# A helical minibinder against a Leptospira L,D-transpeptidase domain

The starting design is an 83-residue helical minibinder that sits around an aromatic patch on an L,D-transpeptidase catalytic domain protein from Leptospira. Every structure and binding outcome described here comes from computational prediction rather than measurement.

Target sequence: MFRNPFIPLILFCVLWVGSLDADTDTTVNVKKSEKILTVIKSGKTILTIPISLGFEPKGAKNEEGDGKTPEGKYTIDYQIPEWAYYKALHISYPNKSQLEEAKKRKVKVGGGILIHGMKKHWNWFGHLHTYLNWTHGCIAVTNEEMDLLFQMVPVGSVIIIEP

Starting binder sequence: DNPNTPEYKEHKKRLKRFLRRLQKKYYKEQGKNASDEEIEETIDSNLEDFKEYGINITKYMSKAKNDFDILMFVFYVMYVMFV

Binder helix 1 lies against target Trp124, and helix 2 meets target His121, Trp122 and Trp124. Helix 4 covers target Trp122 and Phe125, and the binder's C-terminus reaches the target loops carrying Tyr85, Trp134 and His136.

## Helices 1 and 2 and the edges of the patch

The first mutant changes serine 45 to tyrosine in helix 2, and it outperforms the starting design in silico. Both side chains touch target His121, but an aromatic ring probably covers the imidazole better than a small serine can. Nearby, binder Asp49 gains a salt bridge to target Lys119. This mutant becomes the parent, the best design so far, on which further substitutions are made.

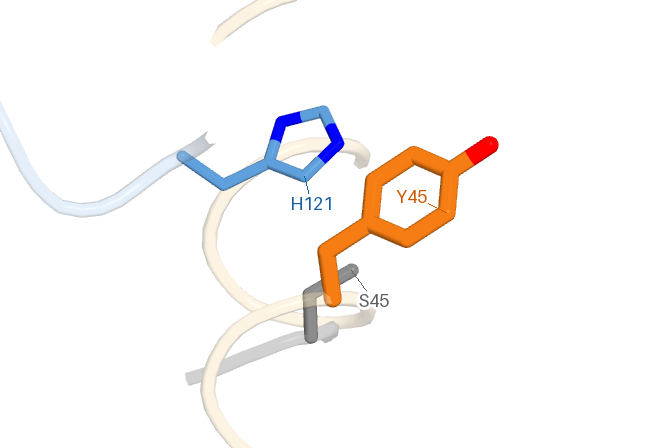
Serine 45 to tyrosine beside target His121, with the old side chain in gray, the new one in orange and the target in blue. Dashes in these pictures mark polar contacts in a single prediction; only those that persist from model to model count as bonds in the text.

With tyrosine 45 to arginine and methionine 81 to arginine together, predicted affinity falls. Arg45 still rests on target His121. In helix 4, Met81 touches target Lys119 and Trp122 and makes a backbone hydrogen bond to target Tyr85, whereas Arg81 gives these up and brings its positive charge close to that lysine. Repulsion is a plausible cause, though the two substitutions cannot be separated. Neither is kept.

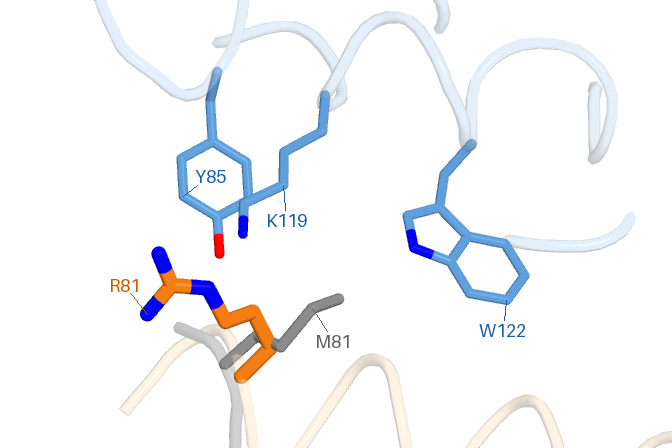
Methionine 81 to arginine, with target Tyr85, Lys119 and Trp122.

Changing tyrosine 26 to leucine in helix 1 is predicted to be beneficial. The tyrosine hydrogen-bonds to target Asn123 and Glu144 and touches Trp124 and Gly126, while the leucine settles against target Trp124, Phe125 and Leu128. Binder Tyr27 now reaches Trp124 too, and binder Gln30 hydrogen-bonds to that tryptophan's backbone. A closer hydrophobic fit seems to outweigh the lost polar bonds, and Leu26 joins Tyr45 in the parent.

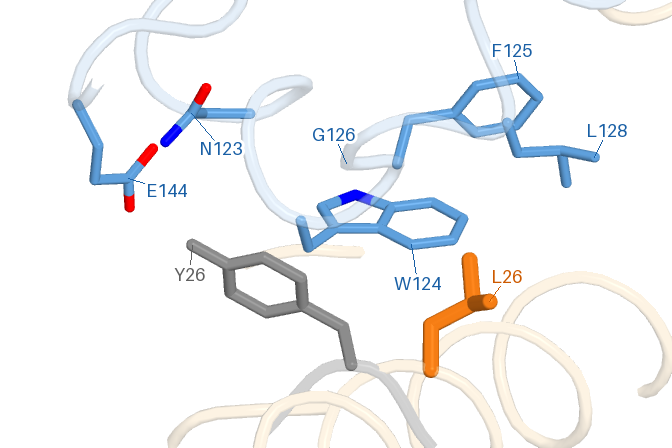
Tyrosine 26 to leucine among target Asn123, Trp124, Phe125, Gly126, Leu128 and Glu144.

A mutant combining glutamine 23 to methionine in helix 1 with threonine 42 to methionine in helix 2 underperforms in silico. Position 23 stays on target Trp124, and position 42 moves from target His121 to that same tryptophan. The binder loses the Gln30 hydrogen bond and the Asp49 salt bridge, so the added hydrophobic bulk may disturb its neighbours. The parent stands.

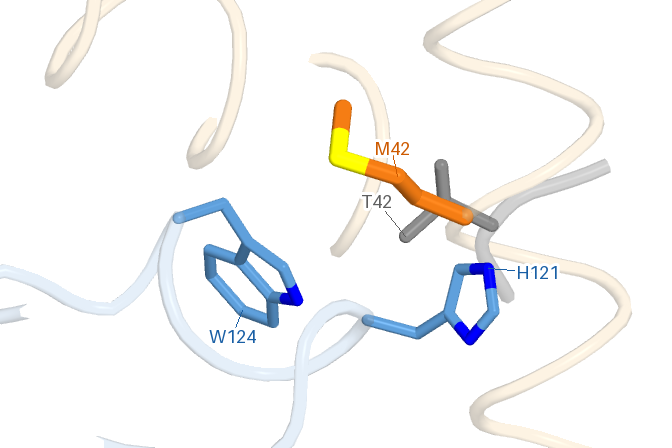
Threonine 42 to methionine, with target His121 and Trp124.

When the substitution is lysine 32 to methionine, in the loop after helix 1, predicted affinity decreases sharply. Methionine still lies against target Glu144 but cannot form the lysine's salt bridge with it. Since the side chains are similar in shape, the charge is probably what matters here. Lys32 stays.

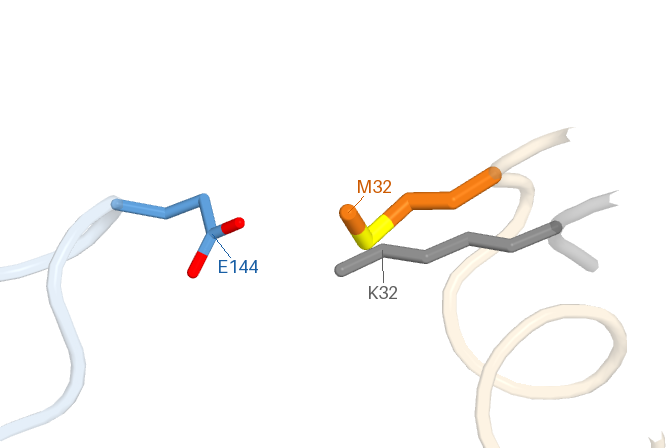
Lysine 32 to methionine beside target Glu144.

## Helix 4 and the aromatic core

Changing methionine 78 to valine in helix 4 is predicted to be strongly deleterious. Methionine spans target Phe125 and Trp134, while valine touches target Trp122 and Phe125 and no longer reaches Trp134. Binder Leu22, Phe68 and Leu71 also lose contacts, although others form elsewhere. The site appears to suit a long, flexible side chain that can bend between rings, and the parent keeps Met78.

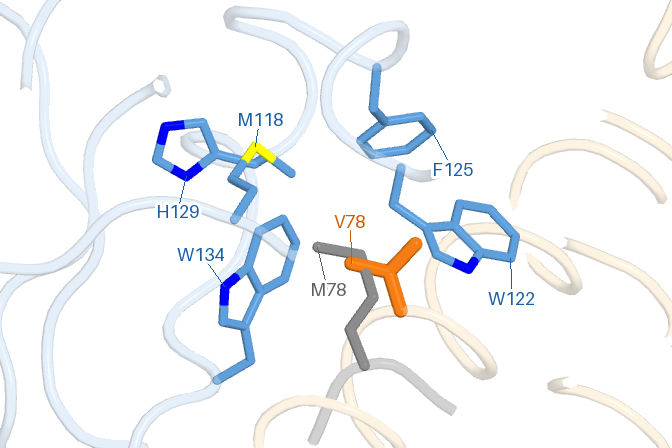
Methionine 78 to valine among target Met118, Trp122, Phe125, His129 and Trp134.

For leucine 22 to arginine together with phenylalanine 75 to isoleucine, predicted binding is greatly reduced. In the parent, Leu22 in helix 1 touches target Trp124 and Leu128, and Phe75 in helix 4 nestles among target Phe125, His129, Tyr131, Leu132 and Trp134. The mutant cannot be placed reliably on the target, so its contacts are unknown. Either a charge in a hydrophobic site or the loss of a broad ring could be responsible. Both substitutions are dropped.

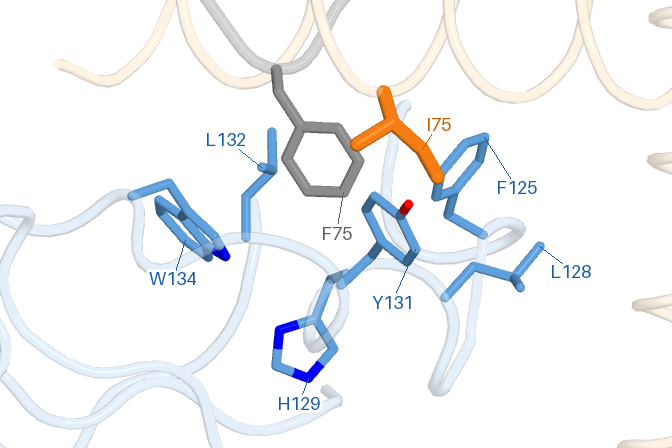
Phenylalanine 75 to isoleucine, with target Phe125, Leu128, His129, Tyr131, Leu132 and Trp134.

Pairing leucine 19 to isoleucine in helix 1 with asparagine 46 to leucine in helix 2 is predicted to be neutral. Position 19 touches target Trp124 either way. Asn46 lies against target Trp122 and hydrogen-bonds to target Trp124 and the His121 backbone, while Leu46 simply rests on both tryptophans. Nonpolar contact may roughly repay the lost bonds. The parent is retained.

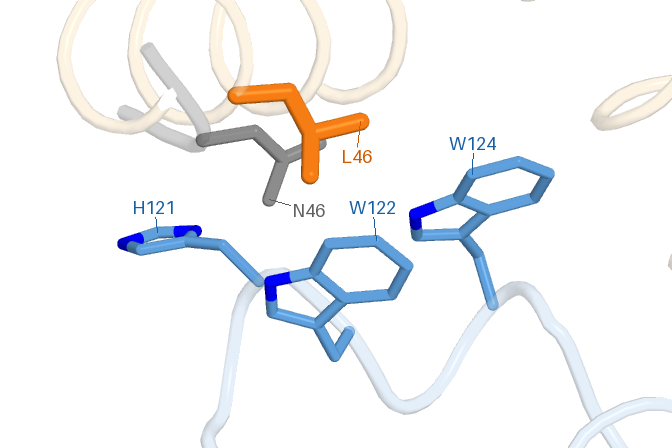
Asparagine 46 to leucine beside target His121, Trp122 and Trp124.

Methionine 72 to tyrosine, in helix 4, leaves predicted binding essentially unchanged. Methionine touches target Tyr131 and Leu132, and tyrosine keeps only the Leu132 contact. The position seems to have room for a ring without profiting from it, and Met72 remains.

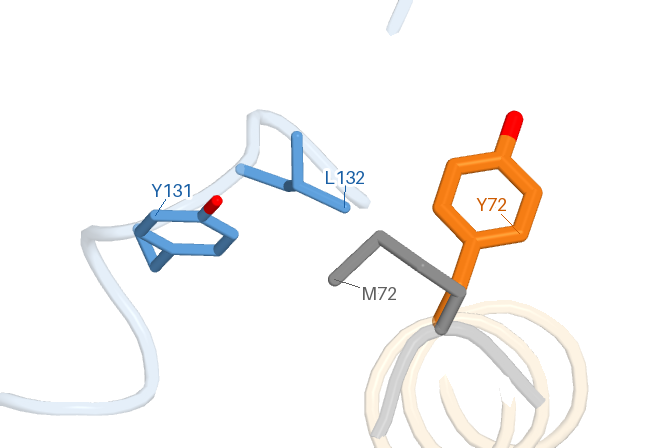
Methionine 72 to tyrosine, with target Tyr131 and Leu132.

On changing methionine 81 to isoleucine, predicted affinity falls steeply. Isoleucine keeps the contact with target Trp122 and adds one with target Lys119, but the backbone hydrogen bond to target Tyr85 disappears, as does binder Asp49's salt bridge. These changes do not clearly explain so large an effect. A side chain that branches close to the backbone may fit this end of helix 4 poorly. Met81 is kept.

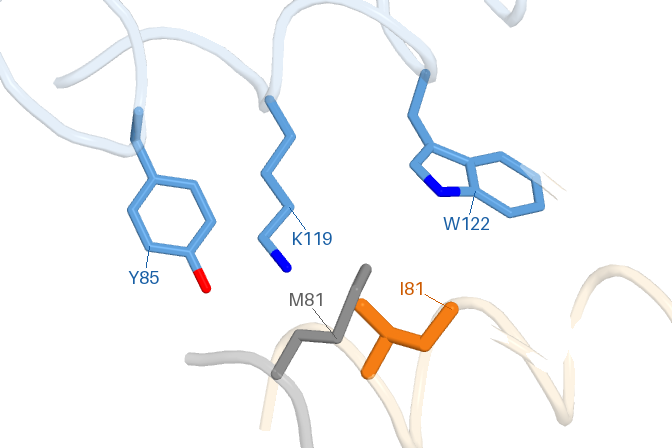
Methionine 81 to isoleucine near target Tyr85, Lys119 and Trp122.

The mutant carrying tyrosine 45 to histidine and phenylalanine 82 to tyrosine performs about as well as the parent in silico. His45 still offers a ring to target His121. At the end of helix 4, Tyr82 keeps the phenylalanine's packing against target Tyr85, His116, His136 and Cys138, adds Trp134 and Thr135, and hydrogen-bonds to His116. Backbone hydrogen bonds to target Tyr85 and His136 are lost, along with binder Asp49's salt bridge, so gains and losses may cancel. Neither substitution is carried forward.

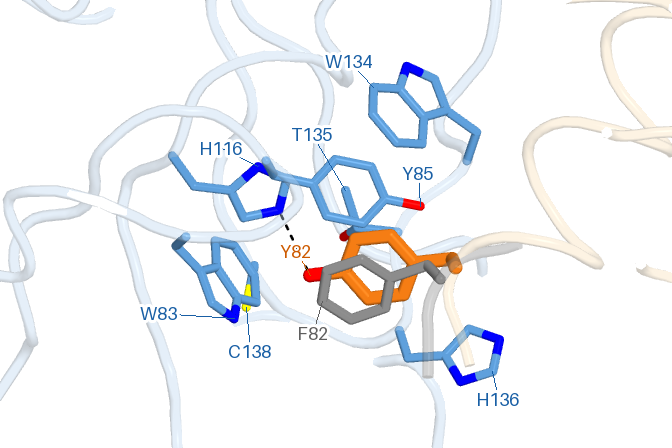
Phenylalanine 82 to tyrosine among target Trp83, Tyr85, His116, Trp134, Thr135, His136 and Cys138.

## Around target Trp122 and Trp124

Back in helix 1, glutamine 23 to tryptophan is predicted to be deleterious. The new ring touches target Trp124, as the glutamine does, but binder Gln30 loses its hydrogen bond and binder Lys32 its salt bridge to target Glu144. The bulky indole may shift the end of the helix and the loop beyond it. The parent is unchanged.

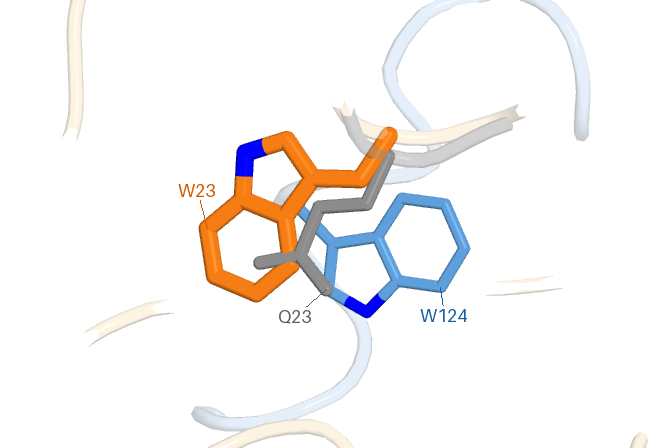
Glutamine 23 to tryptophan beside target Trp124.

With glutamine 23 to valine, predicted affinity decreases. Valine also touches target Trp124, while binder Leu22, Asp49 and Phe68 lose contacts and parts of helix 4 gain them. Bulk alone cannot explain this position, since small and large replacements both fare worse. Glutamine's polar tip may suit a partly exposed site, although the contacts do not establish that. Gln23 stays.

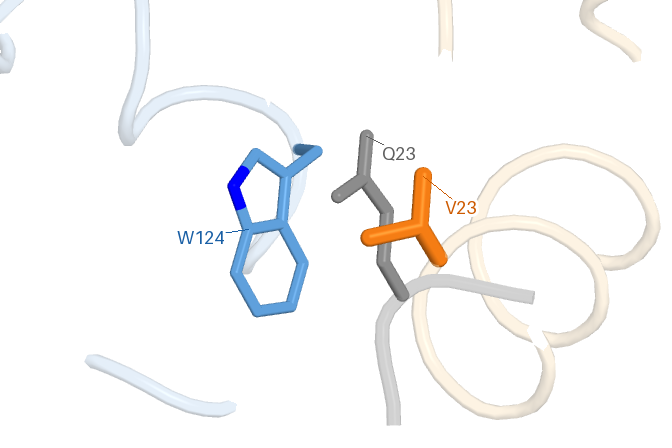
Glutamine 23 to valine beside target Trp124.

When tyrosine 27 to leucine in helix 1 is combined with asparagine 46 to valine in helix 2, predicted affinity rises. Leu27 takes over the tyrosine's contact with target Trp124. Val46 gives up the asparagine's hydrogen bonds but stays against target Trp122, which binder Val77 now reaches as well. Compact aliphatic side chains may let the helices close more snugly around the tryptophans, though neither substitution can be credited alone. Both enter the parent.

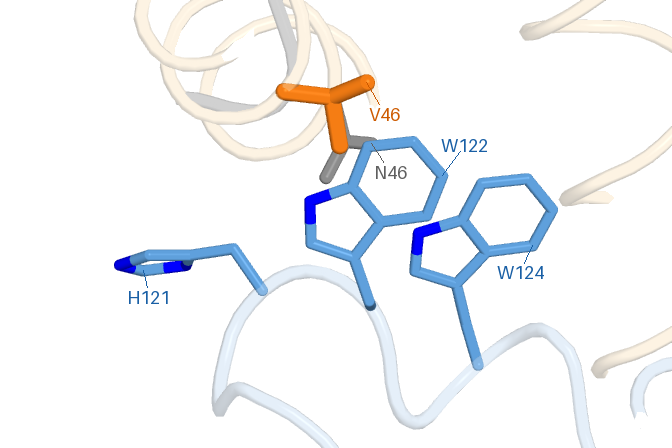
Asparagine 46 to valine, with target His121, Trp122 and Trp124.

One turn along helix 2, the phenylalanine 50 to asparagine mutant underperforms in silico by a wide margin. Phe50 rests against target Trp122, whereas asparagine finds no lasting contact with the target. Binder Asp49 also loses both its hydrogen bond to that tryptophan and its salt bridge to target Lys119. The phenyl ring probably shields the indole and helps hold the neighbouring aspartate in place. Phe50 is retained.

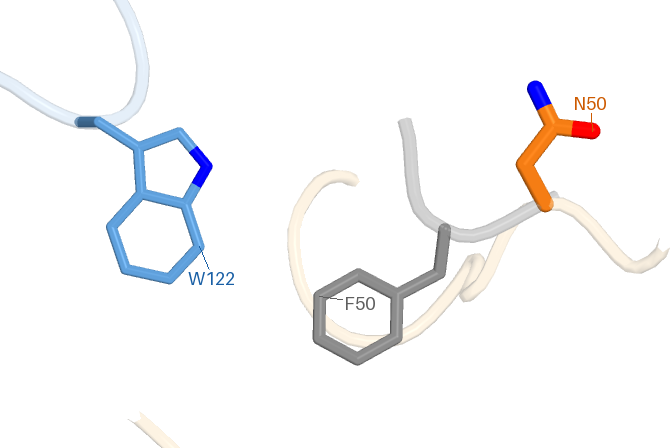
Phenylalanine 50 to asparagine near target Trp122.

## The surface around target Phe125

Threonine 42 to histidine, made together with methionine 78 to tyrosine, is predicted to be strongly deleterious. His42 keeps the contact with target His121 and adds Trp124. Tyr78 keeps target Trp122, Phe125 and Trp134 and adds Met118 and Leu132. Yet binder Phe68 and Met72 both come away from target Tyr131, which suggests that a rigid ring at position 78 displaces helix 4, though His42 may contribute. Touching more residues need not mean fitting better, and neither substitution is kept.

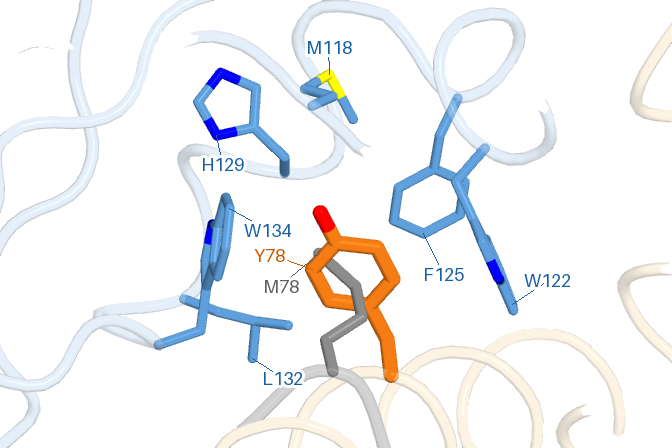
Methionine 78 to tyrosine among target Met118, Trp122, Phe125, His129, Leu132 and Trp134.

For leucine 71 to glutamine in helix 4, predicted binding is reduced. Leucine only grazes target Phe125 and Leu128, and glutamine actually makes firmer contact with Leu128. However, binder Phe68 and Met72 lose target Tyr131, and binder Phe75 loses target Trp134. Leu71 may serve mainly to support this hydrophobic face, a role that would suit a polar amide poorly. The leucine stays.

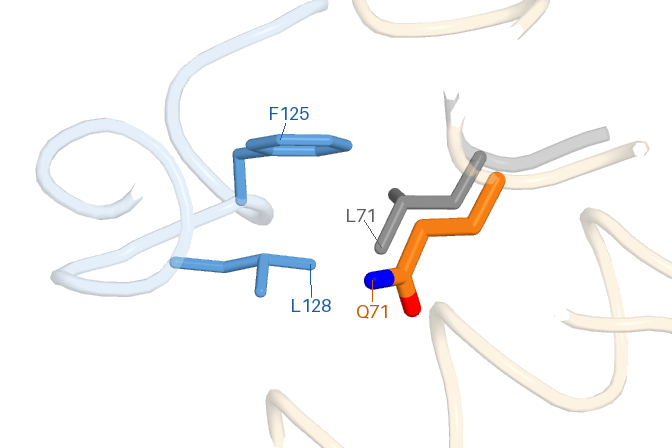
Leucine 71 to glutamine, with target Phe125 and Leu128.

## The whole interface

The best design of the series carries tyrosine 26 to leucine, tyrosine 27 to leucine, serine 45 to tyrosine and asparagine 46 to valine. It far outperforms the starting design in silico, and its interface is predicted with confidence.

Final binder sequence: DNPNTPEYKEHKKRLKRFLRRLQKKLLKEQGKNASDEEIEETIDYVLEDFKEYGINITKYMSKAKNDFDILMFVFYVMYVMFV

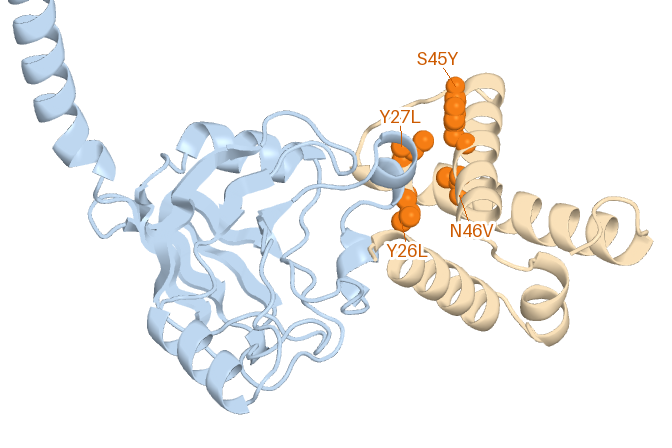
The final complex, with the target in pale blue, the binder in pale orange and the side chains that differ from the start as orange spheres.

The predictions favor a binder that encloses target Trp122, Trp124 and Phe125 with closely fitting hydrophobic side chains. On binder helix 1, that means leucine at 26, alongside Leu22. On helix 2, it means phenylalanine at 50 against target Trp122 and a ring such as tyrosine at 45 against target His121. Binder Leu27 and Val46 are favored as a pair. On helix 4, the preference is for flexible methionines at 78 and 81 and leucine at 71. Binder Phe75 contacts the target broadly, though it is never varied alone, and position 72 tolerates tyrosine, as does 82 in the company of His45.

Around this core, the predictions favor a positive charge at binder position 32 facing target Glu144, and glutamine at 23. They argue against hydrophobic replacements at those two positions, polar amides at 50 or 71, and beta-branched side chains at 78 or 81. With less certainty, since the evidence comes from double mutants, they also disfavor arginine beside target Lys119 or at binder position 22, and a bulky ring at 78.